# Designing a minibinder against a DUF2169 domain-containing protein

Our target was a DUF2169 domain-containing protein from Reyranella sp., and the sequence used may represent just one domain of it. Its binding site consisted mostly of loops, with a little helix and strand, and it mixed charged, polar and hydrophobic side chains.

Target sequence: MIKKAILAPRNSQIVICDPGHEVEVPRWKRNANHASTDTCILMGCLMDADGPTHFKLGEIDEVDPGRPPAFQGELKTPTRKIALESVDGHTVLDAPVPHERTMIRVWTNHEREPDEVIVGFE

We began with this 91-residue minibinder: MSRHVYLKLVTAAEAAIKAGAAAGLDGVEVAKLYLKAKYDLTDEEADEIVAEALKVLGSITEEEFEERLTLFPPGYLEESTARFVRELKAR

The predicted pose of the binder on its target:
């Protein structure tokens, strides 16, 4: 199943995490458009004042656009759920995942200010 | 409010103070307006956060301030506060 949403997230970022679990929020590196811990992935997007970003969430095999991901890493998913959330905790998209550790790939259409963000899990 | 959210708001106020002052405006007033507009804070909440931001700015170096900006995506606060100041001056 593929889920989609369109919004301009506060602070021009989206949070990828297990919503039923406490997360350790990372600090951003000065040259990176993403940041992560074992429990939380942040992805930067188009400046919220400039317009919405298009989000997609699904299994990697279903959403892979045929280009290298901007981010790949393993996320702890102890409640077997994954969500894209705004910084204030509102769920944008969510899906069940089969394991307590989940491989995540994120694709974007721009290095610094993407307005397309595709999140794949397996 | 959580400590992480609190730190982000204080840092946003620090950036707004500096942007306002650099533009020849009252940095404290700019920061209060910024927090209310961008984060939906009440007057009382904004006053508290701005007071802490002034205290922090008075006690840290420019390098320490730059490190605090890493709570936000690279360049976000610089651009967001600069746009806000331009909007205020155009009124």
């Amino acid at each position: 199943m593929i889920k989609k949403a369109i919004l301009a997230p506060r602070n021009s970022q989206i949070v990828i995490c297990d919503p039923g679990h406490e997360v350790e929020v990372p600090r951003w590196k000065r040259n990176a458009n993403h940041a992560s811990t074992d429990t939380c992935i942040l992805m930067g997007c188009l400046m919220d004042a400039d317009g919405p970003t298009h989000f997609k969430l699904g299994e990697i095999d279903e959403v892979d656009p045929g280009r290298p991901p901007a981010f790949q890493g393993e996320l702890k998913t102890p409640t077997r759920k994954i969500a894209l959330e705004s910084v204030d905790g509102h769920t944008v998209l969510d899906a069940p995942v089969p394991h307590e550790r989940t491989m995540i790939r994120v694709w974007t259409n721009h290095e610094r200010e993407p307005d397309e963000v595709i999140v794949g899990f397996e | 409010m959580s400590r992480h959210v609190y730190l982000k708001l204080v840092t946003a106020a620090e950036a707004a103070i500096k942007a306002g002052a650099a533009a020849g405006l009252d940095g404290v007033e700019v920061a209060k307006l910024y927090l209310k507009a961008k984060y939906d804070l009440t007057d009382e909440e904004a006053d508290e956060i701005v007071a802490e931001a002034l205290k922090v700015l008075g006690s840290i170096t420019e390098e320490e301030f730059e490190e605090r900006l890493t709570l936000f995506p690279p360049g976000y606060l610089e651009e967001s506060t600069a746009r806000f100041v331009r909007e205020l001056k155009a009124r």

Every structure and binding outcome here came from a computational prediction, and none was measured.

At the start, the binder's helix 2 and the adjoining loop met target R10 and N11, while helix 1 touched target V25. Binder helix 4 and the loop after it lay along target R27 and W28, and helix 5 reached target M47, D48 and D50. At each step, a script made substitutions in the best binder so far, which we will call the working design.

## Step 1: Y39F and D40L

Binder Y39, in helix 2, rested against target R10 and N11 and hydrogen-bonded to N11. Its loop neighbour D40 formed a salt bridge with target R10. For the binder carrying Y39F and D40L, predicted association was strongly disfavored relative to the working design.

No reliable bound arrangement emerged, and the pair was dropped. Removing both the hydroxyl and the charge plausibly deprived this polar patch of its partners.

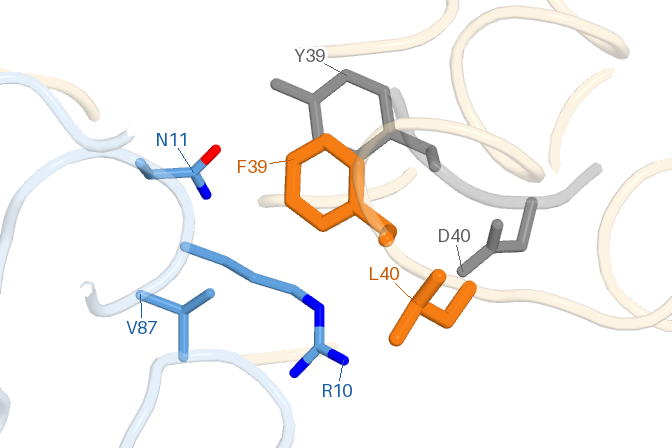
Y39F and D40L, with old side chains in gray, new ones in orange, and target R10, N11 and V87 in blue. Each close-up shows one of several predicted models, with close polar atoms joined by dashes; the text goes by what most predictions agree on, which may be fewer bonds.

## Step 2: K38G and E79N

Binder K38, in helix 2, only grazed target R10, while E79, in helix 5, lay against target M47. Together, K38G and E79N sharply decreased predicted affinity and were discarded.

This variant could not be placed with confidence. Glycine may have loosened the helix, or the shorter asparagine may have fallen short of M47, but we could not separate the two.

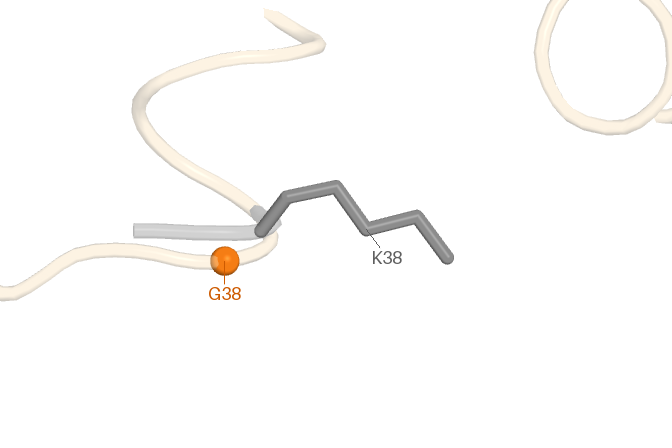
K38G, with the variant laid onto the earlier design's pose and no target residue close enough to draw.

## Step 3: L71F

Binder L71, in helix 4, leaned on target R27. Under the L71F variant, the modelled interaction was favored, and this became the working design.

The phenylalanine still lay against R27, and binder E67 gained a salt bridge to that arginine. An aromatic face can suit arginine's flat, positively charged end, which may explain the gain.

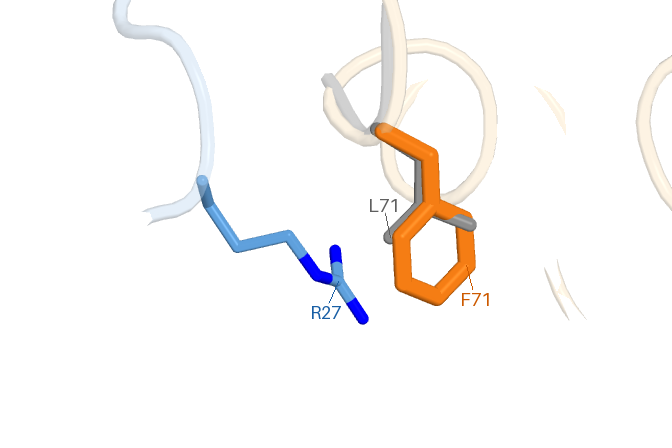
L71F beside target R27.

## Step 4: E66A and T70N

Also in binder helix 4, E66 brushed target R30. T70 sat against target R27, hydrogen-bonded to it, and made a backbone-to-backbone hydrogen bond with target W28. With E66A and T70N, computed association was heavily disfavored, so the working design stood.

There was no trustworthy pose to inspect. Asparagine may have fitted poorly where the threonine had been, although E66A could also have contributed.

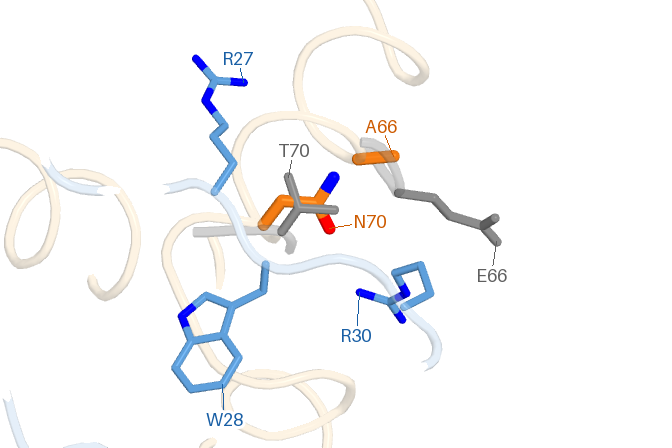
T70N and E66A with target R27, W28 and R30.

## Step 5: Y39M

Here methionine replaced the binder tyrosine that touched target R10 and hydrogen-bonded to N11. The Y39M change did not appreciably alter predicted affinity and was not kept.

Methionine made only glancing contact with those residues, but binder K8 gained a hydrogen bond to target N11. That new bond may have compensated for the lost one.

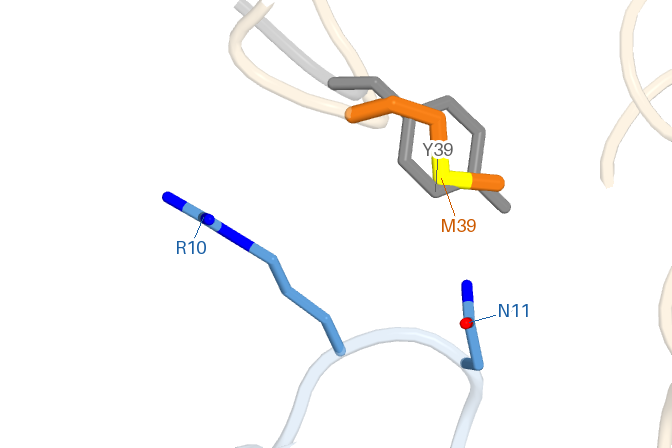
Y39M near target R10 and N11.

## Step 6: F71Y

This substitution added a hydroxyl to the binder ring resting on target R27. Under F71Y, the predicted interaction was essentially unaffected, and phenylalanine stayed.

Tyrosine preserved the packing and added a hydrogen bond to R27. The ring itself therefore seemed to supply what mattered.

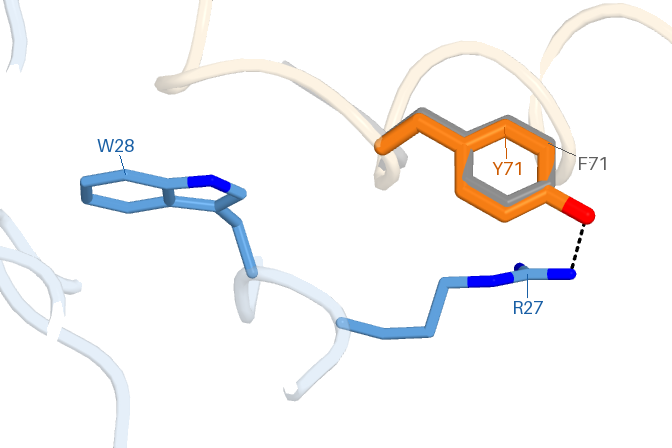
F71Y with target R27 and W28.

## Step 7: K8Q

Binder K8, in helix 1, lay just within reach of target N11, Q13 and V87. For the binder carrying K8Q, predicted association was strongly favored, and the substitution joined L71F in the working design.

Glutamine touched the same residues just as lightly, and the salt bridge from binder E67 to target R27 disappeared. The contacts did not explain the gain. One possibility is that a neutral amide was easier to accommodate there than a positive charge.

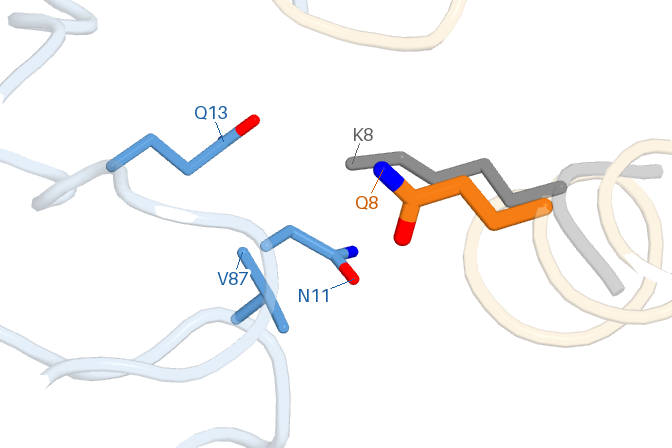
K8Q among target N11, Q13 and V87.

## Step 8: R3K and V85I

Neither binder R3, in helix 1, nor V85, in helix 5, had lasting contact with the target. The R3K and V85I changes left computed affinity about where it was, and neither was retained.

The new side chains also stayed clear of the target, consistent with their lack of effect. Binder Y39 lost its packing against target R10 at no evident cost.

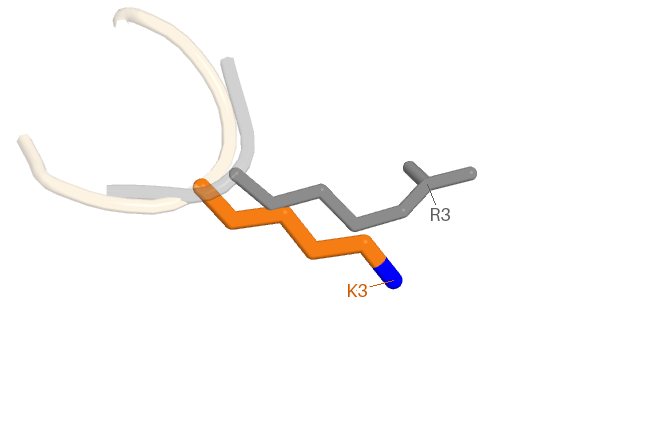
R3K, with no target residue near enough to be shown.

## Step 9: F72L

Binder F72, in the loop after helix 4, pressed against target N11. Under F72L, the modelled interaction was disfavored, so F72 remained.

Leucine still contacted N11. Binder Q8 gained a hydrogen bond to target N11 and binder R83 settled against target M47, while binder Y39 lost its packing on target R10. These shifts gave no clear explanation, though a broad ring may cover N11 better than a branched chain does.

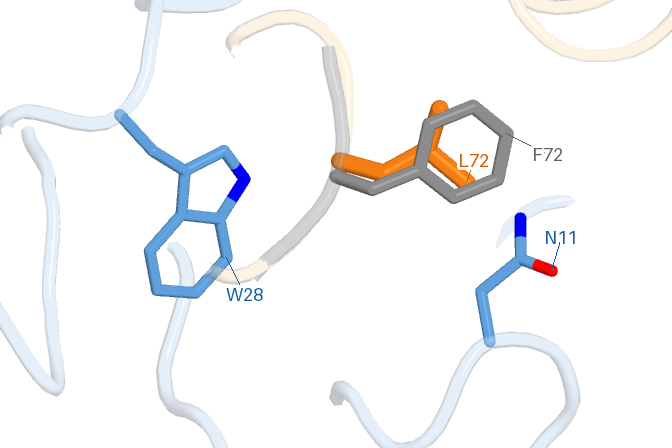
F72L with target N11 and W28.

## Step 10: F71D and S80Q

Binder F71 lay on target R27, and S80, in helix 5, skimmed target M47. For the binder carrying F71D and S80Q, predicted association fell far below that of the working design, and both were rejected.

Yet the aspartate formed a salt bridge with R27, and the glutamine packed against M47 and hydrogen-bonded to target D48. Meanwhile, binder Y39, T70 and Y76 lost packing against target N11, R27 and D48, respectively. The new polar bonds apparently could not make up for a poorer fit, though neither substitution could be blamed alone.

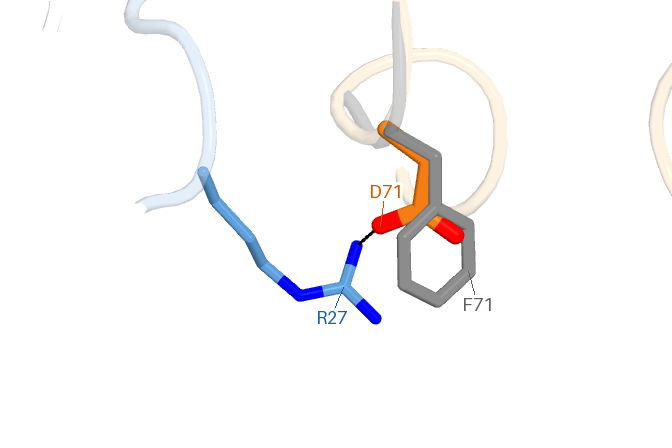
F71D beside target R27.

## Step 11: E66Q

This substitution removed the charge from binder E66, which scarcely reached target R30. E66Q made no real difference to predicted affinity and was set aside.

Glutamine had no persistent target contact, and binder E67 regained its salt bridge with target R27. The charge at position 66 thus appeared dispensable.

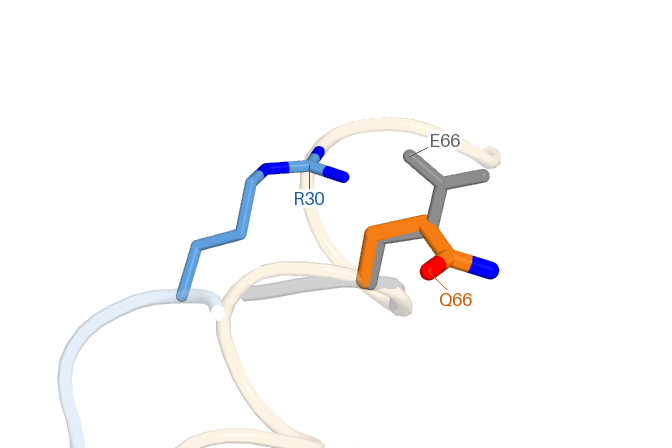
E66Q near target R30.

## Step 12: T70S

Serine lacks the methyl group of binder T70, the residue that engaged target R27 and the backbone of W28. Under T70S, the computed interaction was about the same, and the working design kept threonine.

Serine preserved the packing and the hydrogen bonds, suggesting that a small side chain with a hydroxyl was enough.

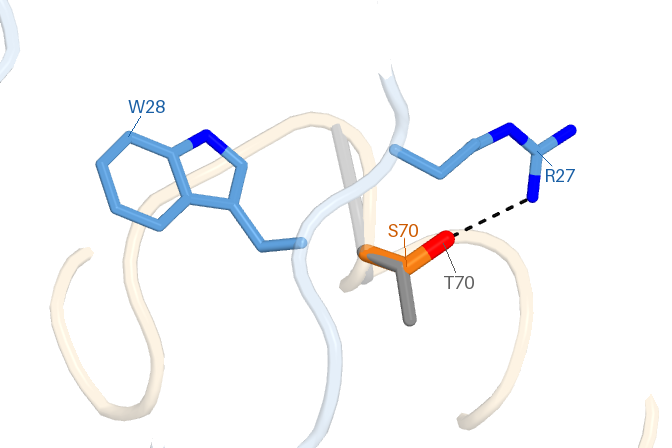
T70S with target R27 and W28.

## Step 13: R3K

Binder R3, which had no stable hold on the target, was now changed by itself. With R3K, predicted association was on par with the working design, which stayed as it was.

Lysine found no steady partner either. The salt bridge between binder E67 and target R27 reappeared, again without apparent benefit.

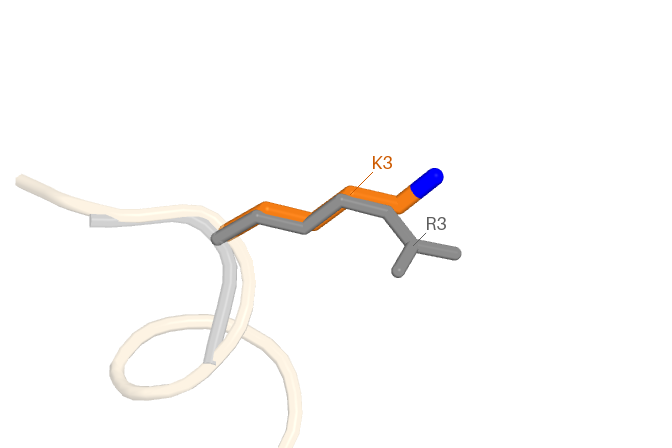
R3K, with no target residue within drawing distance.

## Step 14: H4F and T70D

Binder H4, in helix 1, rested on target V25, while T70 hydrogen-bonded to target R27 and W28. Together, H4F and T70D decreased predicted affinity and were not carried forward.

Phenylalanine reached both V25 and V87 on the target, and binder Y39 lost its packing against target R10. Aspartate kept the R27 packing and the W28 backbone bond but lost the hydrogen bond to R27, despite its complementary charge. That loss was a plausible cause, but H4F was never tested alone.

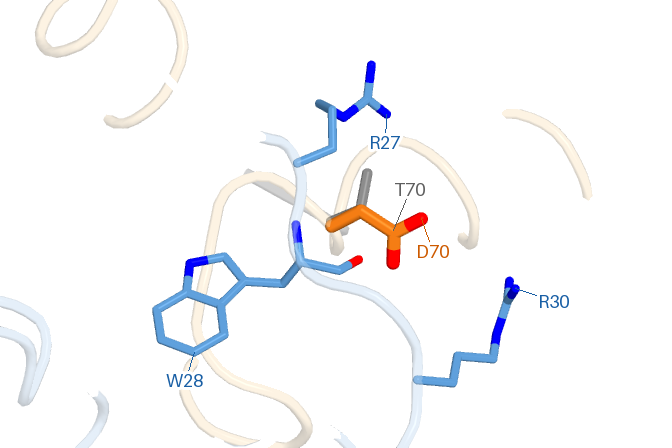
T70D with target R27, W28 and R30.

## Step 15: V5F and T70S

Binder V5, in helix 1, made only slight contact with target V87, and T70 still held target R27 and W28. Under V5F and T70S, the modelled interaction was favored, and both entered the working design.

Phenylalanine packed against target V87 and D88, while serine maintained threonine's contacts. Elsewhere, binder Q8 hydrogen-bonded to target N11, binder K38 gained a backbone hydrogen bond to target R10, and binder R83 met target M47, although binder Y39 no longer packed against R10. Since T70S alone had been neutral, V5F probably drove the gain, its larger side chain reaching surface that valine could not.

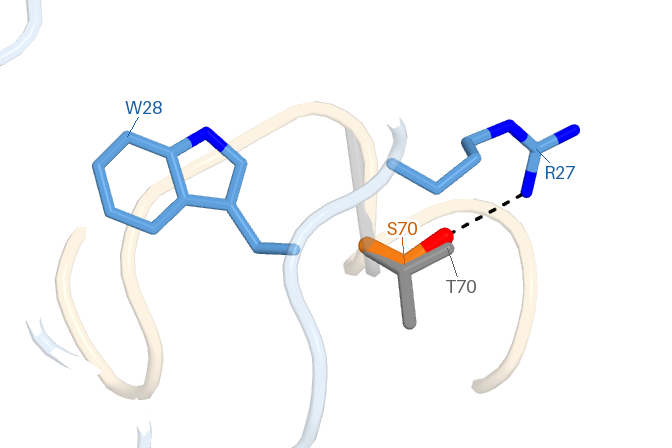
T70S alongside target R27 and W28.

## Step 16: Y39F

Binder Y39 now lay against target N11 and hydrogen-bonded to it, and Y39F removed only its hydroxyl. The change greatly decreased predicted affinity, so tyrosine stayed.

The ring still touched N11, but the hydrogen bond was gone, and binder Y76 lost its packing against target D48. Perhaps the ring covered N11 without satisfying its polar group, whereas the flexible methionine in step 5 had let binder K8 step in.

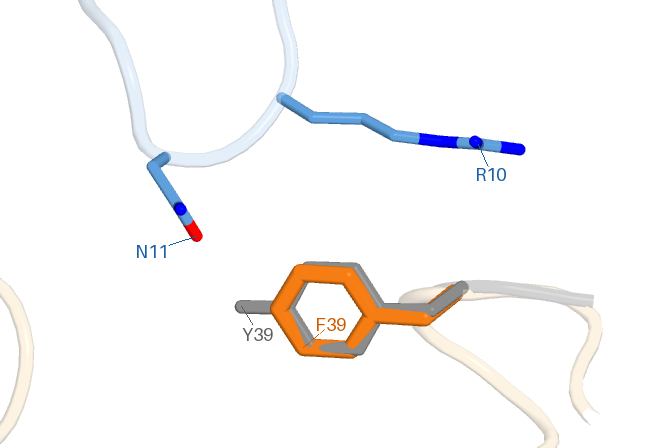
Y39F beside target R10 and N11.

## The final design: V5F, K8Q, T70S and L71F

The best design overall came from step 15. Its interface was modelled with confidence, and it was predicted to bind far better than the starting design.

Final sequence: MSRHFYLQLVTAAEAAIKAGAAAGLDGVEVAKLYLKAKYDLTDEEADEIVAEALKVLGSITEEEFEERLSFFPPGYLEESTARFVRELKAR

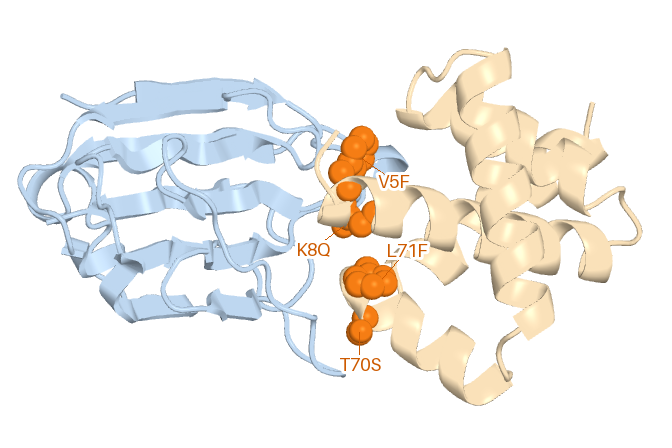
The final complex, with the target in pale blue, the binder in pale orange, and side chains that differ from the start as orange spheres.

## What this target wanted from a binder

So what should we take away? Around target N11, the predictions favored neutral polar groups and aromatic rings: glutamine at binder position 8, tyrosine at 39 and phenylalanine at 72. At target R27, they favored an aromatic residue at binder position 71, with serine or threonine at 70. A large hydrophobic side chain at binder position 5 appeared to suit target V87 and D88.

The rest of the modelled interface included binder P73 and P74 against target W28, and binder Y76, E79 and R83 across target M47, D48 and D50. None of these was varied alone, so their preferences remained open.

The predictions argued against phenylalanine at binder position 39 and leucine at 72. With less certainty, because the substitutions came in pairs, they also discouraged aspartate at 70 or 71, asparagine at 70 or 79, glycine at 38 and leucine at 40. Added salt bridges to target R27 brought no dependable predicted gain, so the safer choice beside that arginine was a ring and a small hydroxyl-bearing neighbour.